# Nanobody substitutions against a putative Erwiniaceae endonuclease

Target, a putative endonuclease from Erwiniaceae: MSQHWQLYLIQTAAGSLYTGITTDVTRRLGQHEQGRGARALRGKGPLTLVYACAAGDRAQASVMEYQVKQLTRQRKLQLVAEQPTRLEAWLSSAD

Starting nanobody binder, numbered sequentially along the chain: EVQLVESGGGLVQPGRSLTLSCAASGFTVSSYVMGWYRQAPGKQRELVAAIINGSTYYADSVKGRFTISRDNAKNSIYLQMNSLRPEDTALYYCAAIGSYFDRTIYWGQGTQVTVSS

The two are predicted to dock like this:
């Protein structure tokens, strides 16, 4: 069965970056906007989806989520600005 | 049709300043990730600065010397380049990314900056 996990980043109104994984980014963003998603995002709107990519199965997506969460703010902004299609390759090139 | 038109490049002496401009049409700059890239001879194109919603990014090599800005009324972005060095010599490109659904990067034609004695 399907490996349809996506990794995404959301920027809050204050400019904070939130990293998540889901099987449906559009639906998950809607949940966040309605206050039914992550507690960390409640009251932080408007929310902007600034990055999304295919992340494979849940295990692969979880590894990528951990790696992205460990990035500095500087590197997360660079990720968003460069919009890599192959996130794993981009993360491996991060020195 | 999306278009990005850079201007403001030139030949300048080290330590001087230049302002690059990028006029956009076919989309609203405030709705996109906007950035400046540069490519020096024999090197890969690199991200220099970006505006992401209300946040800014600068490469370490230009922090404190370059400032990216946006003028929504003119649908334009700018790169103020101060304290220019010979290693800043490159072809500078304005770039726009639509959304996570359409990650096509739109490029301008580039404007040459040459910093030389």
């Amino acid at each position: 069965m399907s490996q349809h996990w996506q990794l995404y980043l959301i920027q809050t109104a204050a400019g904070s970056l939130y990293t998540g994984i889901t099987t449906d980014v559009t639906r998950r963003l809607g949940q966040h906007e309605q206050g039914r998603g992550a507690r960390a995002l409640r009251g932080k709107g408007p929310l902007t989806l600034v990055y999304a990519c295919a992340a494979g199965d849940r295990a692969q997506a979880s590894v990528m989520e951990y790696q992205v969460k460990q990035l500095t703010r500087q590197r997360k902004l660079q990720l968003v600005a460069e919009q890599p299609t192959r996130l794993e390759a981009w993360l491996s090139s991060a020195d | 049709e999306v278009q990005l038109v850079e201007s403001g490049g030139g030949l300048v002496q080290p330590g001087r300043s230049l302002t690059l401009s990028c006029a956009a049409s076919g989309f609203t700059v405030s709705s996109y990730v906007m950035g400046w890239y540069r490519q020096a001879p024999g090197k890969q194109r690199e991200l220099v600065a970006a505006i992401i919603n209300g946040s800014t990014y600068y490469a370490d090599s230009v922090k404190g010397r370059f400032t990216i800005s946006r003028d929504n009324a003119k649908n334009s972005i700018y790169l103020q380049m101060n304290s220019l060095r010979p290693e800043d010599t490159a072809l500078y490109y304005c770039a726009a990314i639509g959304s996570y659904f359409d990650r096509t990067i739109y490029w301008g034609q580039g404007t040459q900056v040459t910093v030389s004695s």

All structures and binding outcomes here are computed predictions, not laboratory measurements.

## 1. I52P and F101L

Problem: Binder Ile52, in CDR2, packs against target Leu77, Val80 and Ala81, and its backbone hydrogen-bonds to target Gln11. Binder Phe101, in CDR3, grazes target Thr26. Is I52P with F101L beneficial, detrimental or neutral?

Solution: Strongly detrimental, by prediction. The mutant cannot be placed reliably on the target, so its contacts are unknown. Proline may distort CDR2, but neither substitution is tested alone.

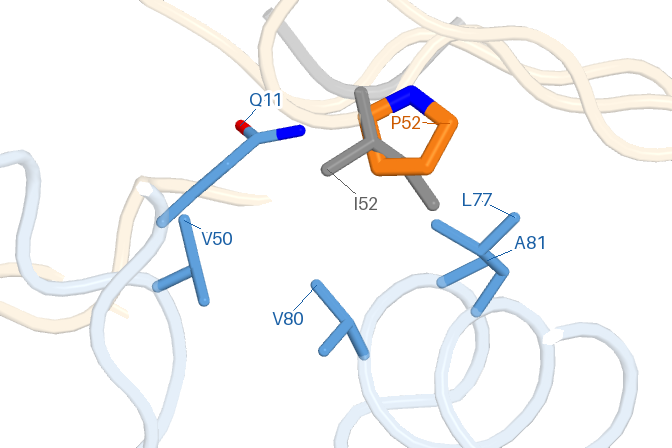
I52P overlaid on the starting pose, with the old side chain gray, the new one orange, and target Gln11, Leu77, Val80 and Ala81 blue. These views use one predicted model apiece and draw its polar contacts as dashes; the discussion ignores those that don't recur across predictions.

## 2. I105R

Problem: Binder Ile105, in CDR3, has no stable target contact. Is I105R enhancing, neutral or detrimental for predicted affinity?

Solution: Enhancing, and this mutant becomes the current lead. Arg105 hydrogen-bonds to the backbone of target Glu82. Binder Asp60 and Lys63 gain bonds to target Gln74, while binder Ile52 loses its bond to target Gln11. A polar side chain may simply suit this position better than a hydrophobic one.

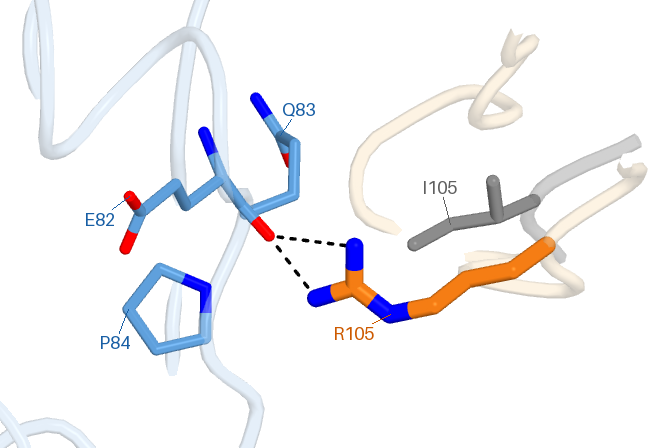
I105R beside target Glu82, Gln83 and Pro84.

## 3. I52V

Problem: Binder Ile52 rests on target Leu77, Val80 and Ala81. Is there any binding benefit from I52V?

Solution: No predicted benefit and no harm, so the current lead stays. Valine reaches the same helical patch, suggesting that isoleucine's extra carbon is dispensable.

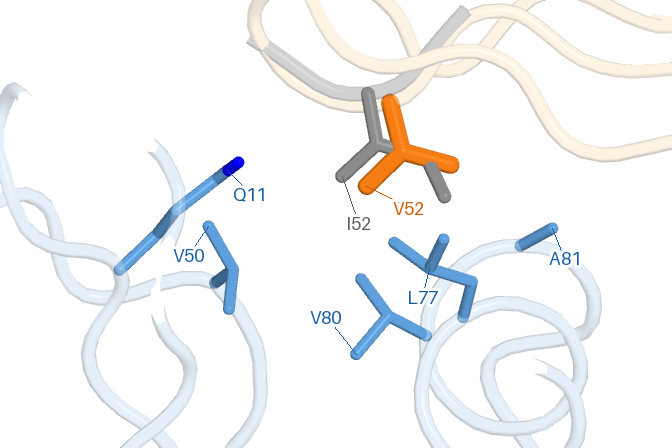
I52V beside target Leu77, Val80 and Ala81.

## 4. R105E

Problem: Binder Arg105 hydrogen-bonds to the backbone of target Glu82. True or false: compared with the current lead, R105E changes predicted binding very little.

Solution: True, and Arg105 stays. Glutamate makes no lasting target contact, so neither the hydrogen bond nor the positive charge seems essential.

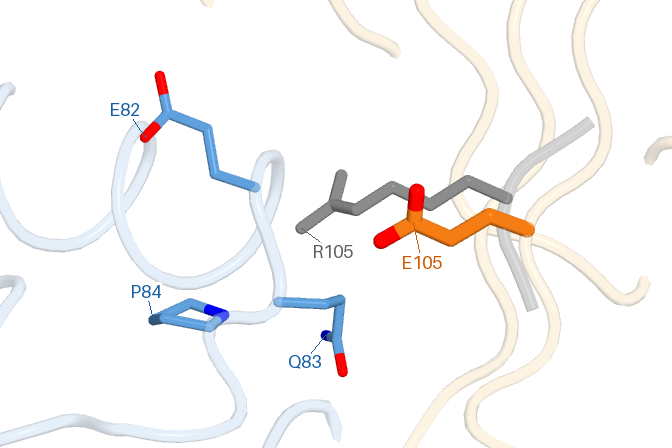
R105E beside target Glu82, Gln83 and Pro84.

## 5. Y100G

Problem: Binder Tyr100, in CDR3, lies against target strand residues Leu49, Tyr51 and Ala52. Does Y100G improve complementarity?

Solution: Yes, predicted binding improves, making this the current lead. Gly100 only brushes target Val50, Tyr51, Ala52 and Gln83. Binder Arg103 releases target Gln83, and binder Arg105 loses its bond to target Glu82. The contacts alone do not explain the gain, but a small, flexible residue may let CDR3 settle against the strand.

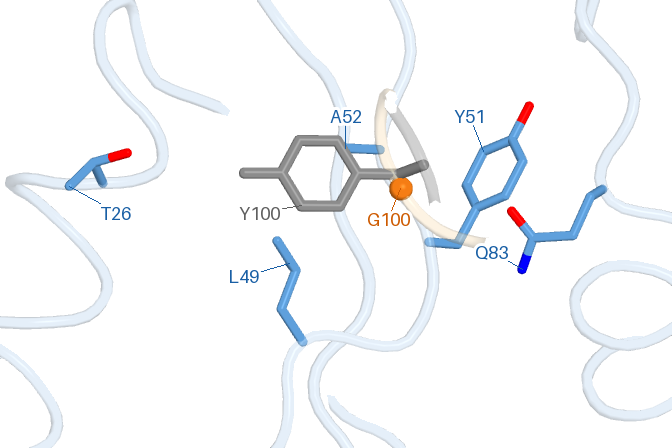
Y100G beside target Leu49, Tyr51, Ala52 and Gln83.

## 6. G100I

Problem: Binder Gly100 sits lightly against that strand and target Gln83. Does G100I make the binder less sticky?

Solution: Yes, far less sticky in the prediction, so glycine stays. Ile100 packs against target Leu49 and Tyr51, and binder Arg105 regains its bond to target Glu82, but binder Phe101 loses target Ala52. The branched side chain probably holds the loop away from the strand.

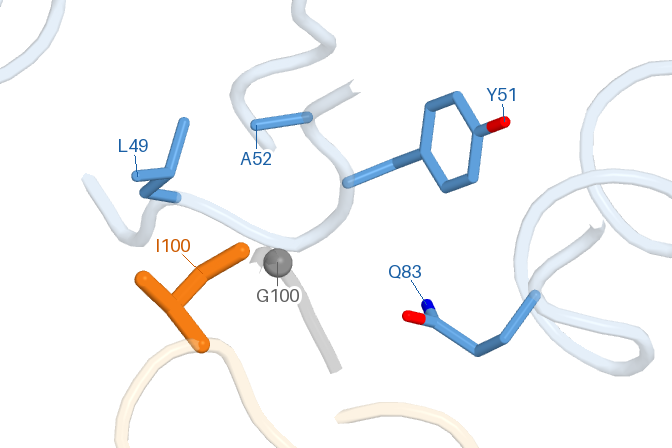
G100I beside target Leu49, Tyr51 and Ala52.

## 7. N53L

Problem: Binder Asn53, in CDR2, packs against and hydrogen-bonds to target Gln11 and Thr48. Which label fits N53L: beneficial, detrimental or neutral?

Solution: Neutral, as modelled, and Asn53 stays. Leucine touches both residues without hydrogen bonds. Those bonds may add little because water can satisfy the same groups.

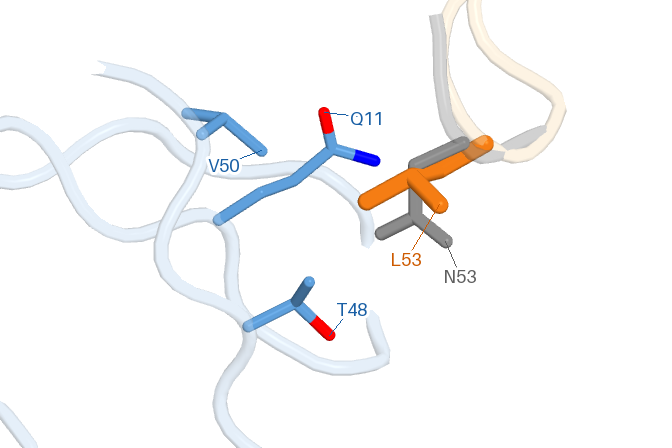
N53L beside target Gln11, Thr48 and Val50.

## 8. I97K and S99L

Problem: In the binder's CDR3, Ile97 touches target Gln83 and Ser99 touches target Val50. Is I97K with S99L enhancing, neutral or detrimental for predicted affinity?

Solution: Enhancing, and both enter the current lead. Lys97 still touches target Gln83 and adds a hydrogen bond to the backbone of target Glu82. Leu99 offers target Val50 a larger hydrophobic surface. Binder Gly100 now forms backbone-to-backbone hydrogen bonds with target Val50 and Ala52. This strand-like pairing may explain the gain, though neither substitution can be credited alone.

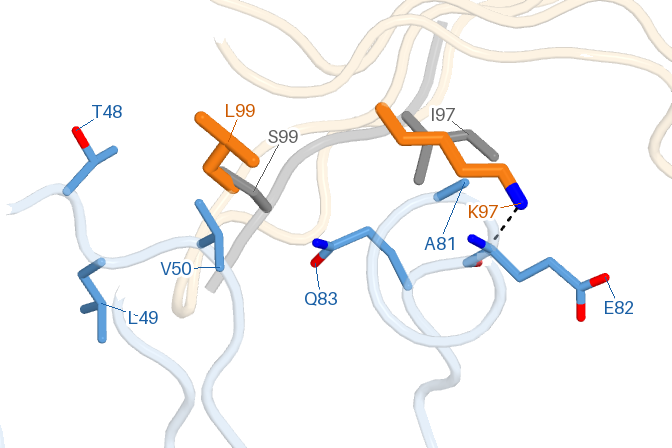
I97K and S99L beside target Val50, Glu82 and Gln83.

## 9. G98P and F101W

Problem: Binder Gly98 grazes target Gln83, while binder Phe101 nestles against target Gln6, Val25, Ala52 and Cys53. Is there any binding benefit from G98P with F101W?

Solution: None. The pair is a predicted liability and is dropped. Trp101 keeps the same partners, and Pro98 has no persistent contact. Binder Gly100 trades its bond with target Val50 for one with Leu49. Binder Asp60 and Lys97 lose their hydrogen bonds, although binder Arg103 gains bonds to the target backbone. Either proline's stiffness or tryptophan's bulk could be shifting the loop.

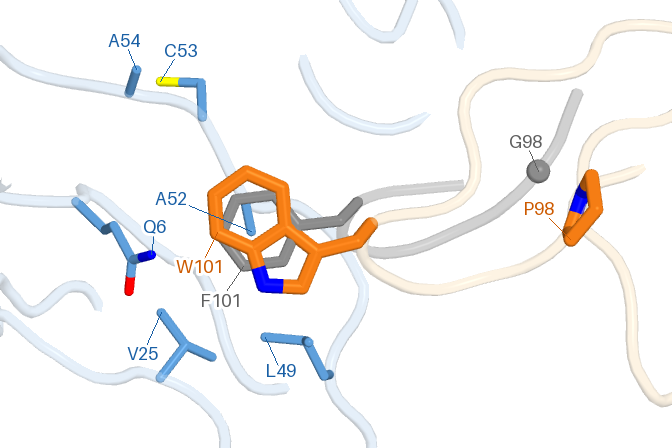
G98P and F101W with target Gln6, Val25, Ala52 and Cys53.

## 10. L99I

Problem: Binder Leu99 leans on target Val50. True or false: L99I leaves predicted binding close to that of the current lead.

Solution: True, and Leu99 stays. Isoleucine still covers Val50. Binder Gly100 loses its strand pairing and binder Phe101 loses target Val25, but new bonds from binder Gly100 and Arg103 to target Gln83 may compensate.

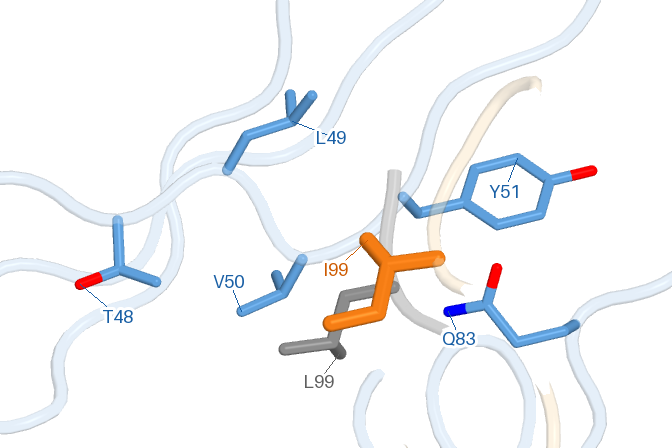
L99I beside target Leu49, Val50 and Gln83.

## 11. V29I

Problem: Binder Val29, in CDR1, makes no consistent target contact. Does V29I improve the fit at the interface?

Solution: No, predicted binding is essentially unchanged, and Val29 stays. Isoleucine does not engage the target either, which probably explains the result.

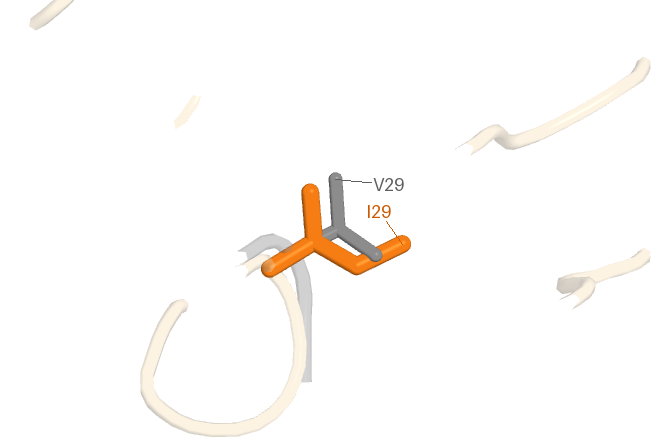
V29I, with no target residue near enough to draw.

## 12. Y57Q

Problem: Binder Tyr57, in CDR2, lies along target helix residues Gln74, Leu77 and Gln78. Does the binder become less sticky with Y57Q?

Solution: Yes, it is predicted to be less sticky, so Tyr57 stays. Glutamine touches the same residues and bonds to the backbone of target Gln74. Binder Tyr37 gains a bond to target Ala81, while binder Tyr58 loses its bond to Gln74. A broad aromatic ring likely covers this helix better than a flexible amide.

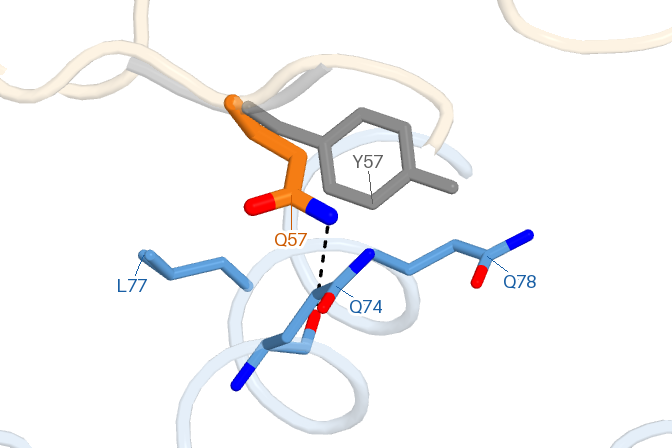
Y57Q beside target Gln74, Leu77 and Gln78.

## 13. Y58I

Problem: The backbone of binder Tyr58 hydrogen-bonds to target Gln74. Is Y58I beneficial, detrimental or neutral?

Solution: Neutral in the prediction, and Tyr58 stays. Isoleucine keeps the bond, presumably because it does not involve the side chain.

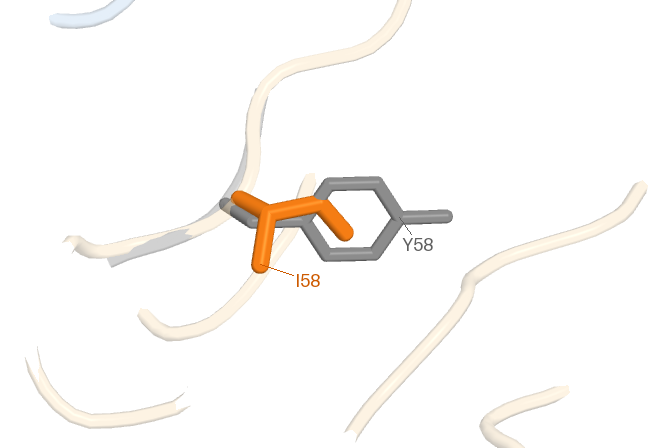
Y58I, with no target residue within drawing range.

## 14. V33I

Problem: Binder Val33, in CDR1, touches target Ala81. How would you classify V33I for computed affinity: enhancing, neutral or detrimental?

Solution: Neutral, and Val33 stays. Isoleucine also reaches target Val80 and Gln83, and binder Ile52 regains its backbone bond to target Gln11. Why these additions bring no gain is unclear.

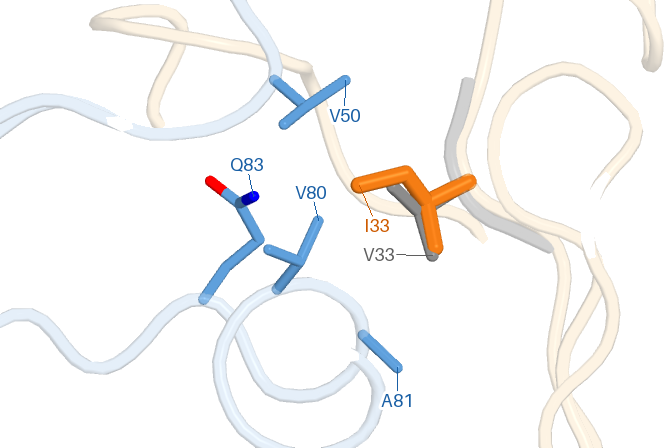
V33I beside target Val80, Ala81 and Gln83.

## 15. R105K

Problem: In the current lead, binder Arg105 hydrogen-bonds to the backbone of target Gln83. Does R105K bring any binding benefit?

Solution: Neither benefit nor harm is predicted, and Arg105 stays. Lysine makes the same bond. Binder Gly100 and Arg103 gain hydrogen bonds as binder Asp60 loses its own. The position seems to accept various charged side chains.

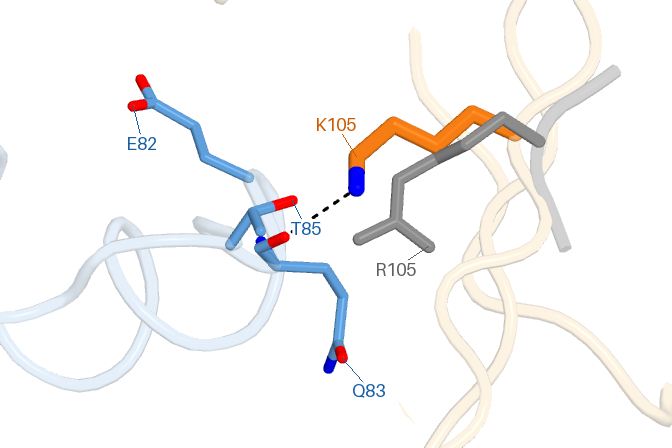
R105K beside target Glu82, Gln83 and Thr85.

## 16. I52L

Problem: Binder Ile52 sits on target Leu77, Val80 and Ala81. True or false: I52L changes predicted binding very little.

Solution: True, and Ile52 stays. Leucine packs against target Val50 instead, while binder Asn53 loses target Thr48 and binder Asp60 loses its bond to target Gln74. One hydrophobic contact may stand in for another.

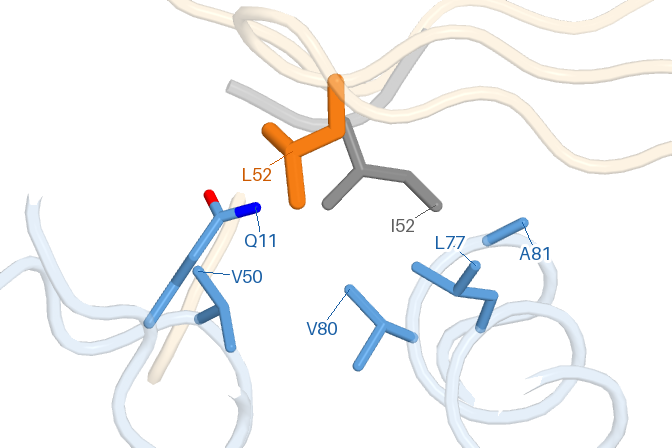
I52L beside target Val50, Leu77, Val80 and Ala81.

## What this target wants from a binder

The best design is mutant 8, which carries I97K, S99L, Y100G and I105R and is predicted to bind far better than the start, with a confidently modelled interface.

Its sequence: EVQLVESGGGLVQPGRSLTLSCAASGFTVSSYVMGWYRQAPGKQRELVAAIINGSTYYADSVKGRFTISRDNAKNSIYLQMNSLRPEDTALYYCAAKGLGFDRTRYWGQGTQVTVSS

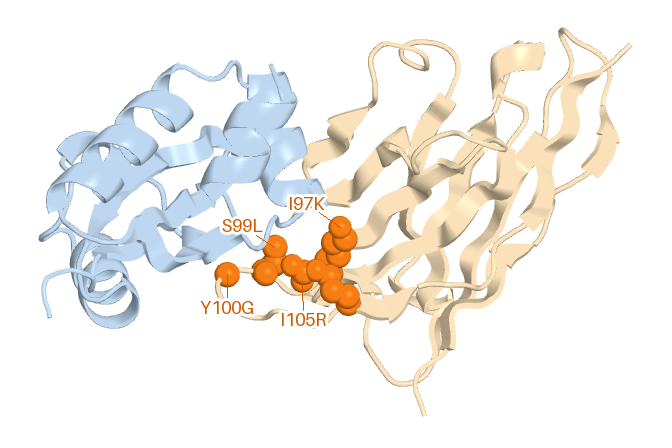
The final complex, with the target pale blue, the binder pale orange and side chains that differ from the start as orange spheres.

The predictions favor a CDR3 that lies close along the target strand at Val50 to Ala52. Glycine suits binder position 100, flanked by leucine or isoleucine at 99 and by Phe101, which packs around target Ala52 and Cys53. Binder Lys97 reaches the backbone of target Glu82, although its benefit is seen only together with Leu99. At binder position 105, either charge appears preferable to isoleucine.

Against the target helix spanning Gln74 to Glu82, the predictions favor an aromatic ring at binder position 57 and accept isoleucine, valine or leucine at 52. Binder positions 29, 33, 53 and 58 tolerate the substitutions tried.

The predictions disfavor bulk at binder position 100, glutamine at 57, and both pairs that combine a loop proline with replacement of Phe101. Extra contacts alone do not ensure better predicted binding, and leaving room for the backbone can matter more.